# A helical minibinder against a Bacilli endonuclease

Target, an endonuclease from Bacilli or one domain of it: MQRIQMLISQLECIDHIMTAKIENERAQIHNQIFSQLGTTYQKVSLAEKQFHVKNACSPNTSVNNKILVHLKEEI

Starting binder, 91 residues: VISLNAIERPLLRTFDPRLRRTRRRSDRETELTRRKADRTIERLPDGDNRPVVRAVIRFIHRAGEELQRALDAIQRAARAAYRAALRAALE

Modelled complex:
Amino acid sequence: MQRIQMLISQLECIDHIMTAKIENERAQIHNQIFSQLGTTYQKVSLAEKQFHVKNACSPNTSVNNKILVHLKEEI
Amino acid sequence: VISLNAIERPLLRTFDPRLRRTRRRSDRETELTRRKADRTIERLPDGDNRPVVRAVIRFIHRAGEELQRALDAIQRAARAAYRAALRAALE
């Protein structure tokens, strides 16, 4: 009985160590994707502003803020 | 009594290379996704760009989901491996 309980406790400790390593990699991937989305969204925002200036259309800066919020929620 | 190092060390030897490969894949996929997104943005159509922006967002998000699923598979394999090591130790 004590021997099995000790082995279960050791297993839980090993699972914690491996989970921590995997969650560190998961966080790193998440940060890479979030950074890329932010950069891409800024490039889209700039392109939309240049389009509006060229065509004398009304500016729509609220769309850019909405897209940024949506991007953060999608990850 | 089985020591933590006797189980942990073989698991790390098996799974650290898989985690490193996943990181290299993530770096490569992120760069390819950035290039495709940049090309799409350079050719934004006249008029309403919301469908193009939405497609770029979905494309980037899908690449991230595939990488997250690869990590889930590694975690499942690691848990199966230490359960097998436990069974062998109890015999």
């Amino acid at each position: 009985m004590q021997r099995i309980q000790m082995l279960i406790s050791q297993l839980e400790c090993i699972d914690h160590i491996m989970t921590a390593k995997i969650e560190n990699e998961r966080a790193q991937i998440h940060n890479q994707i979030f950074s890329q989305l932010g950069t891409t969204y800024q490039k889209v925002s700039l392109a939309e502003k240049q389009f509006h200036v060229k065509n004398a259309c009304s500016p729509n800066t609220s769309v850019n803020n909405k897209i940024l919020v949506h991007l953060k929620e999608e990850i | 009594v089985i020591s933590l190092n006797a189980i942990e060390r073989p698991l790390l030897r098996t799974f650290d290379p898989r985690l490193r490969r996943t990181r290299r894949r993530s770096d490569r996929e992120t760069e390819l996704t950035r290039r495709k997104a940049d090309r799409t943005i350079e050719r934004l159509p006249d008029g309403d760009n919301r469908p193009v922006v939405r497609a770029v967002i979905r494309f980037i998000h899908r690449a991230g989901e595939e990488l997250q699923r690869a990590l889930d598979a590694i975690q499942r394999a690691a848990r199966a491996a230490y359960r097998a090591a436990l069974r062998a130790a109890l015999e």

The site was a long helical surface, where hydrophobic target residues such as L11, I14, I22, I29 and L37 alternated with polar ones such as D15, E25, R26, Q32 and K43. Two binder helices lay along it. All structures and binding effects described here, however plausible, were computed rather than measured.

Each round mutated the incumbent, the best design up to that point. Residues belong to the binder unless marked as the target's.

## The helices along target I14 to R26

Round 1 introduced P45G+L67S+Y82L, and predicted binding was much stronger. On helix 2, L82 kept the tyrosine's contacts with target I14 and D15 but not L11, while S67 still met target I29. Loop residue 45 lost a marginal contact with target F51. The pose shifted, and helix 1 gained packing against target L11, M18 and Q32. That reseating may have mattered more than any single side chain. This design became the incumbent.

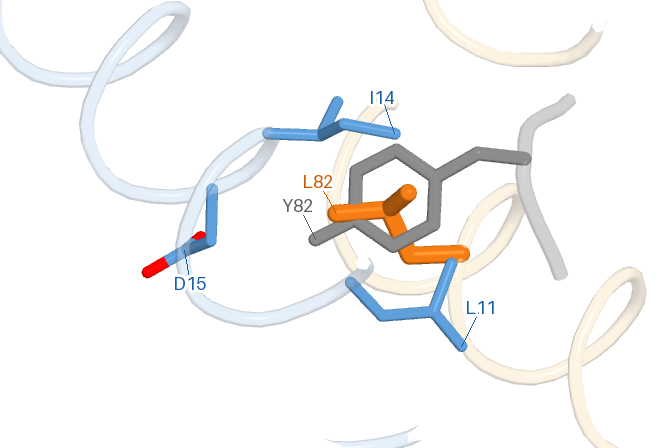
Y82L beside target L11, I14 and D15, with the old side chain gray, the new one orange and target residues blue. The close-ups each come from a single predicted structure, whose polar contacts are dashed; the text follows the consensus of the predictions, so the two can differ.

In round 2, E8D+L19I+L90M weakened predicted binding. The shorter D8 reached target I14 but no longer I17, and M90 let go of target I4. I19 kept the leucine's partners, so the lost peripheral packing seemed the likelier cause.

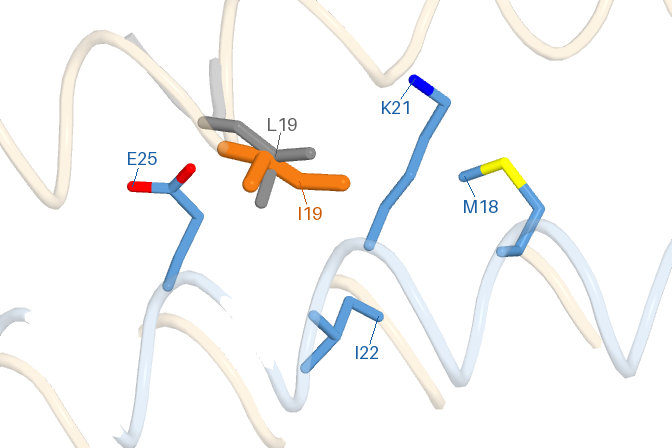
L19I with target M18, K21, I22 and E25.

D72P+R79K, in round 3, was expected to reduce affinity sharply, and no reliable complex emerged. D72 and R79 had formed salt bridges with target R26 and D15, respectively. Lysine preserves the charge, whereas proline removes it and disrupts a helix, making D72P the stronger suspect.

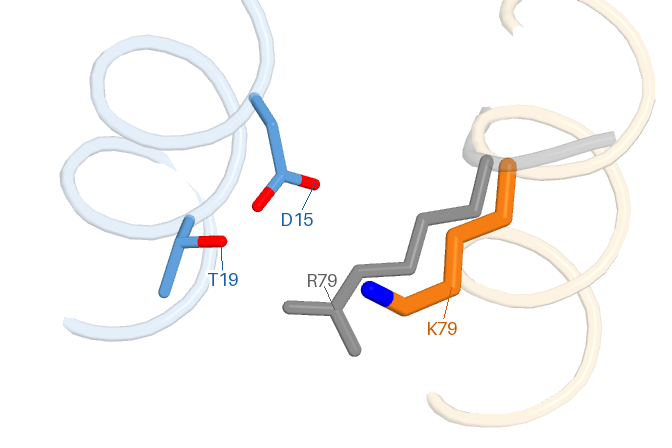
R79K near target D15 and T19, with the variant laid onto the earlier pose.

## The central Q32 patch and its flanks

With S26N+T30L in round 4, predicted binding improved. On helix 1, N26 traded packing on target I29 for a hydrogen bond to target Q32, which D27 now also bonded. T30 had met only target Q36, while L30 spread across target Q32, I33 and Q36. The added nonpolar cover plausibly outweighed the contacts R34 lost with target Q36. Both mutations were carried forward.

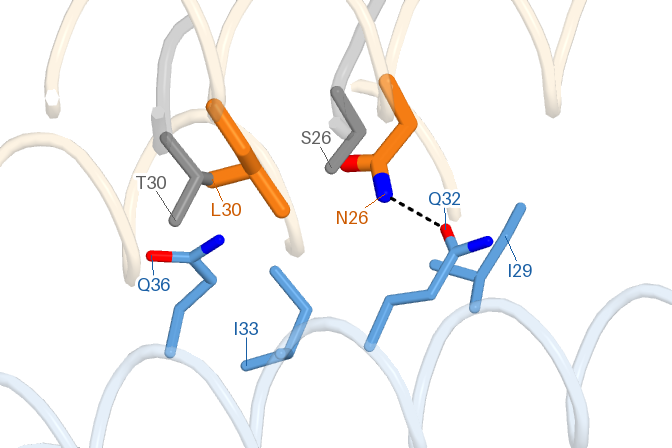
T30L and S26N facing target I29, Q32, I33 and Q36.

Round 5 brought R54K+L82S+L86M and weaker predicted binding. K54 picked up target E74, but the small, polar S82 abandoned target I14 and D15, and M86 kept target L11 while losing L7. Thinner coverage of this hydrophobic patch probably contributed, as may R34 sitting near the like-charged target K43.

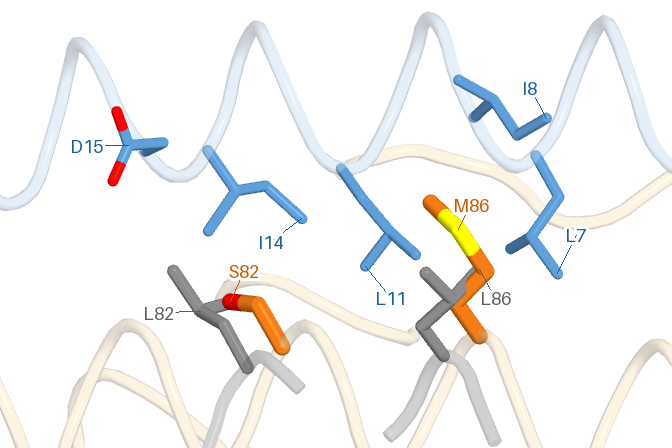
L86M and L82S beside target L7, I8, L11, I14 and D15.

After I2V+I7V+R54S in round 6, predicted binding was essentially unchanged. V7 packed on target L11 and I14 as isoleucine had, V2 found target L7, and neither residue at 54 held a steady contact. These positions apparently tolerated trimming, and the incumbent stayed.

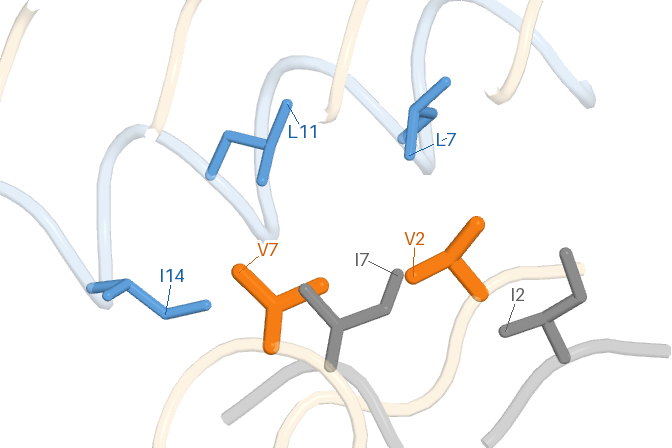
I7V and I2V near target L7, L11 and I14.

Round 7 tested L11I+L19W+L71Y, which greatly reduced predicted binding. L11 had only grazed target I14, but L19 had lain against target K21, I22 and E25, and L71 against target E25 and R26. Large rings may have crowded this shared stretch, although the placement was too uncertain to tell.

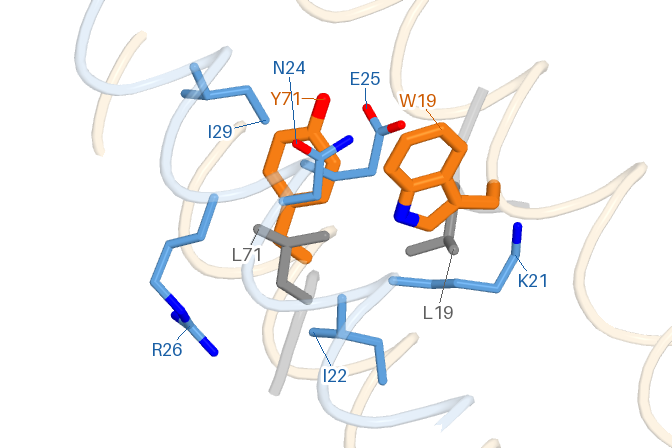
L19W and L71Y near target K21, I22, E25 and R26, with the variant overlaid on the earlier pose.

The R50M+D72E pair of round 8 was expected to reduce affinity. R50 had packed on target E48 and F51, whereas M50 merely brushed target E48. E72 lost the salt bridge to target R26 despite keeping its charge, suggesting that side-chain length mattered there too.

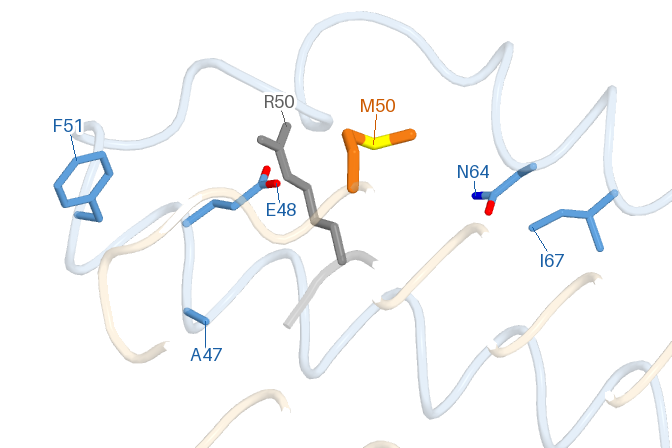
R50M with target A47, E48 and F51.

For L19P+D38A in round 9, predicted binding was far weaker, with no dependable pose. Proline probably distorted helix 1 where leucine had covered target K21, I22 and E25. Alanine also removed the carboxylate that had paired with target K43.

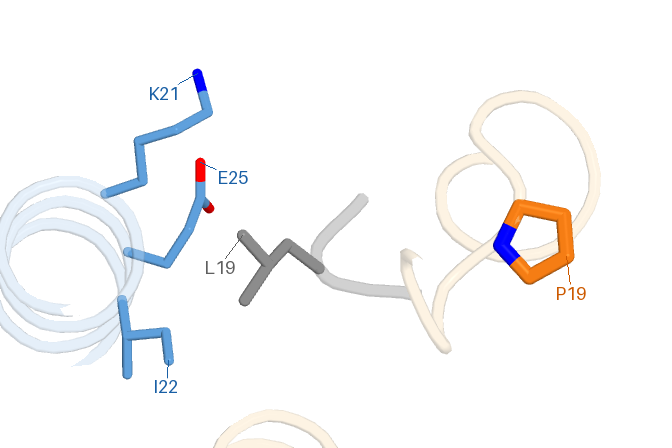
L19P beside target K21, I22 and E25, with the variant placed on the earlier pose.

## The M18 and I22 surface

Round 10 combined L11V+F15P+D27T, and predicted binding dropped steeply. The model could not settle on a complex. F15 had packed on target M18, D27 had hydrogen-bonded to target Q32, and L11 had made little contact. Replacing an aromatic contact with a helix breaker was a likely cause, though not an isolated one.

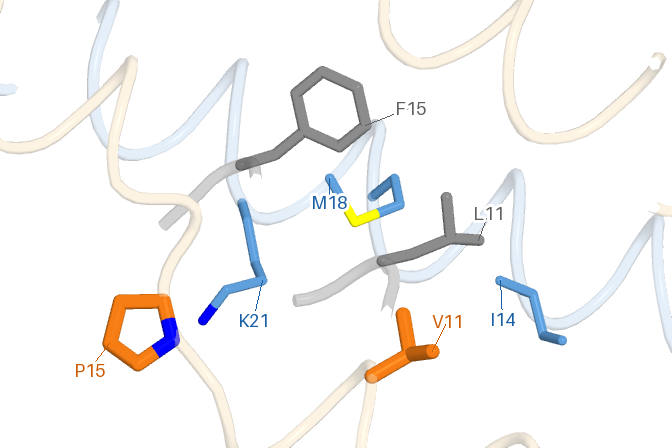
L11V and F15P near target I14, M18 and K21, with the variant superposed on the earlier pose.

Q75W+L90Y followed in round 11 and was expected to reduce affinity greatly. Q75 had hydrogen-bonded to target T19 and packed on target I22, while L90 had covered target I4. The aromatic replacements may have been too bulky, but no trustworthy pose showed how they sat.

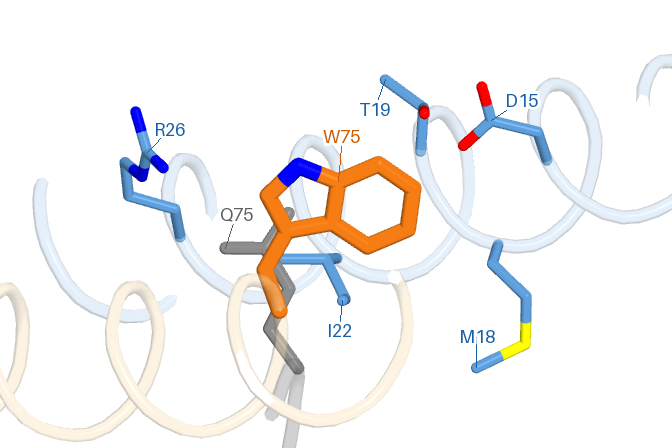
Q75W among target D15, M18, T19, I22 and R26.

In round 12, L4W+F15N+R34H left predicted binding much weaker and the docking unresolved. L4 had rested on target Q10 and I14, and R34 had hardly engaged the target. Asparagine was probably a poor substitute for phenylalanine against the nonpolar target M18, and tryptophan may have overfilled position 4.

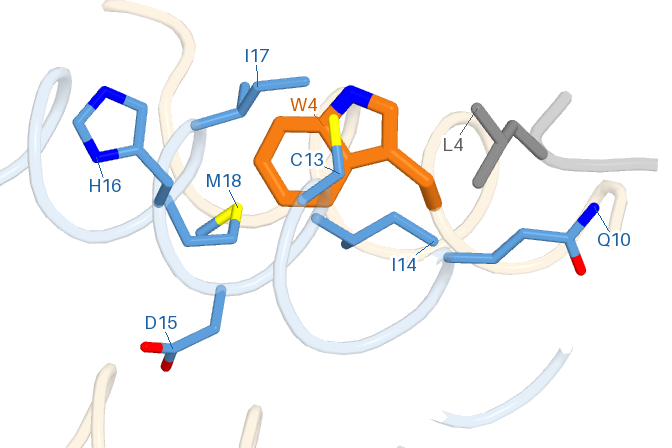
L4W near target Q10, C13, I14 and I17, with the variant laid over the earlier pose.

## The stretch from target I22 to L37

Round 13 made N26A+I60Y+I74V, and predicted binding was stronger. On helix 2, Y60 retained isoleucine's packing on target I33, Q36 and L37 and added a hydrogen bond to target Q36, a plausible source of the gain. V74 still met target I22. Both A26 and D27 went without the earlier hydrogen bonds to target Q32, which thus appeared dispensable. The variant became the incumbent.

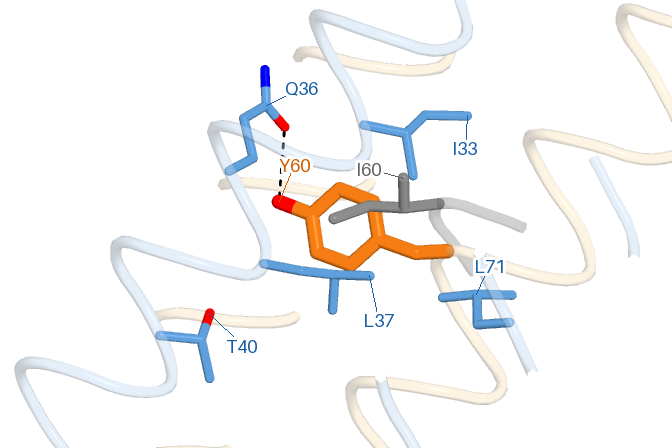
I60Y against target I33, Q36, L37 and T40.

Predicted binding stayed about level with E65R+Q68D+Q75L in round 14. D68 turned a hydrogen bond with target R26 into a salt bridge and also bonded target H30. L75 exchanged the hydrogen bond to target T19 for packing on target M18, and position 65 remained out of contact. Losses around the start of helix 1 may have offset the gains, and the incumbent was retained.

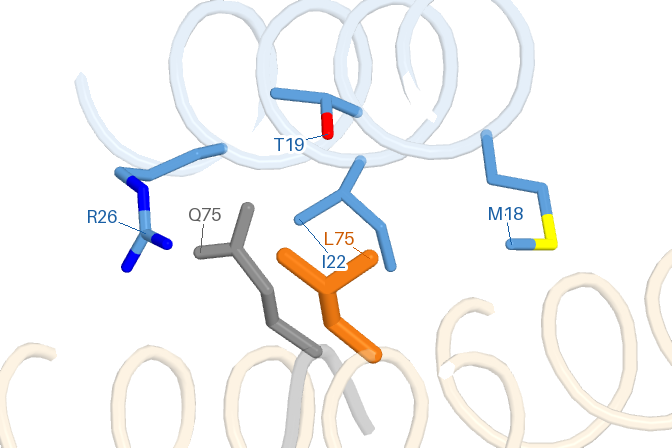
Q75L with target M18, T19, I22 and R26.

Round 15, L19A+L30V+L90D, gave far weaker predicted binding. A19 only skimmed target I22 and E25, V30 met target Q36 instead of Q32 and I33, and the charged D90 scarcely reached target I4. The cost probably came from losing leucine packing at several separate sites.

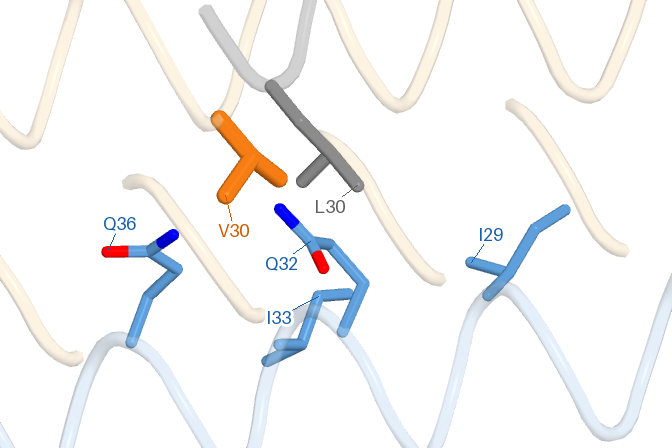
L30V facing target I29, Q32, I33 and Q36.

A large reduction in affinity was expected from R23V+D27N in round 16. R23 had made a salt bridge with target E25, hydrogen-bonded to target Q28 and Q32, and packed on target I29. Valine kept only the last of these. N27 gained a hydrogen bond to target Q32, apparently too little to compensate, and Y60 lost its bond to target Q36.

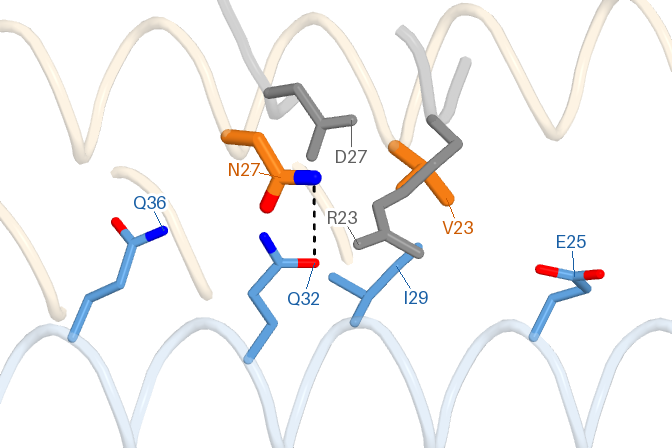
R23V and D27N near target E25, I29, Q32 and Q36, with the old binder laid onto the new pose.

Y60F+L82F, in round 17, strongly reduced predicted binding. Lacking the hydroxyl, F60 could not hydrogen-bond to target Q36, and it also lost target I33. F82 kept target I14 but not L11 or D15. The result fitted a preference for tyrosine at 60 and leucine at 82, without separating the two.

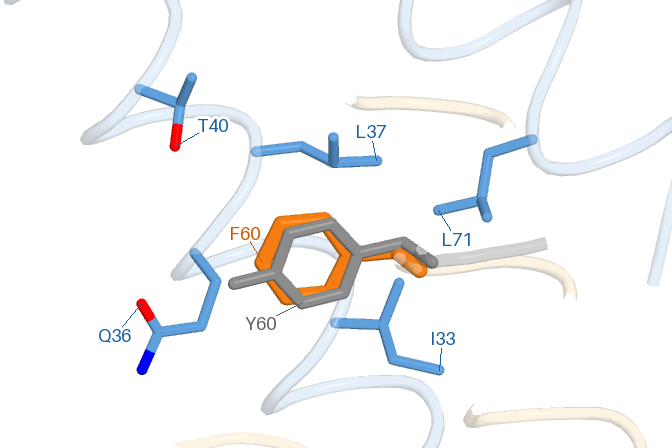
Y60F against target I33, Q36, L37 and T40.

## The whole interface

The round 13 design was the best overall, with a confidently modelled interface and much stronger predicted binding than the start. It carried S26A+T30L+P45G+I60Y+L67S+I74V+Y82L.

Final binder: VISLNAIERPLLRTFDPRLRRTRRRADRELELTRRKADRTIERLGDGDNRPVVRAVIRFYHRAGEESQRALDAVQRAARAALRAALRAALE

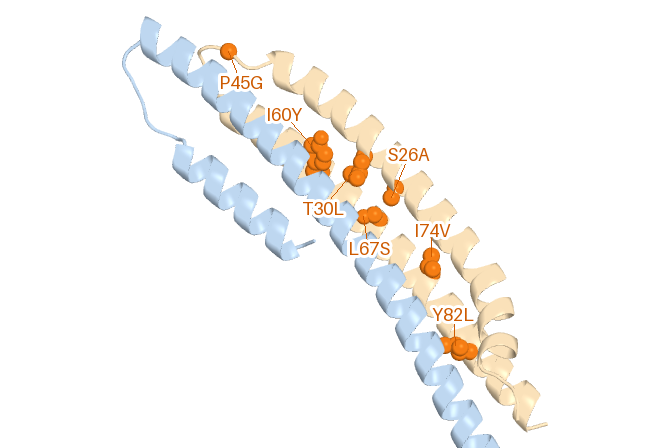
The final complex, with the target pale blue, the binder pale orange and side chains that differ from the start as orange spheres.

Because mutations always came in groups, preferences at single positions remained inferences. The predictions favored nonpolar cover along the target helices: L82, L86 and L90 over target I4, L7, L11 and I14, F15 on target M18, L19 and L71 around target I22 and E25, and L30 on target I33. Tyrosine at 60 combined packing with a hydrogen bond to target Q36.

They also favored complementary charges with the right reach: R23 for target E25, D72 for target R26, D38 for target K43 and R79 for target D15. Positions 2, 7, 54, 65 and 68 appeared more forgiving. The models argued against prolines within the helices, large aromatics at 4, 19, 71, 75, 82 or 90, and small or polar replacements for the hydrophobic residues at 15, 19, 30, 82 and 90.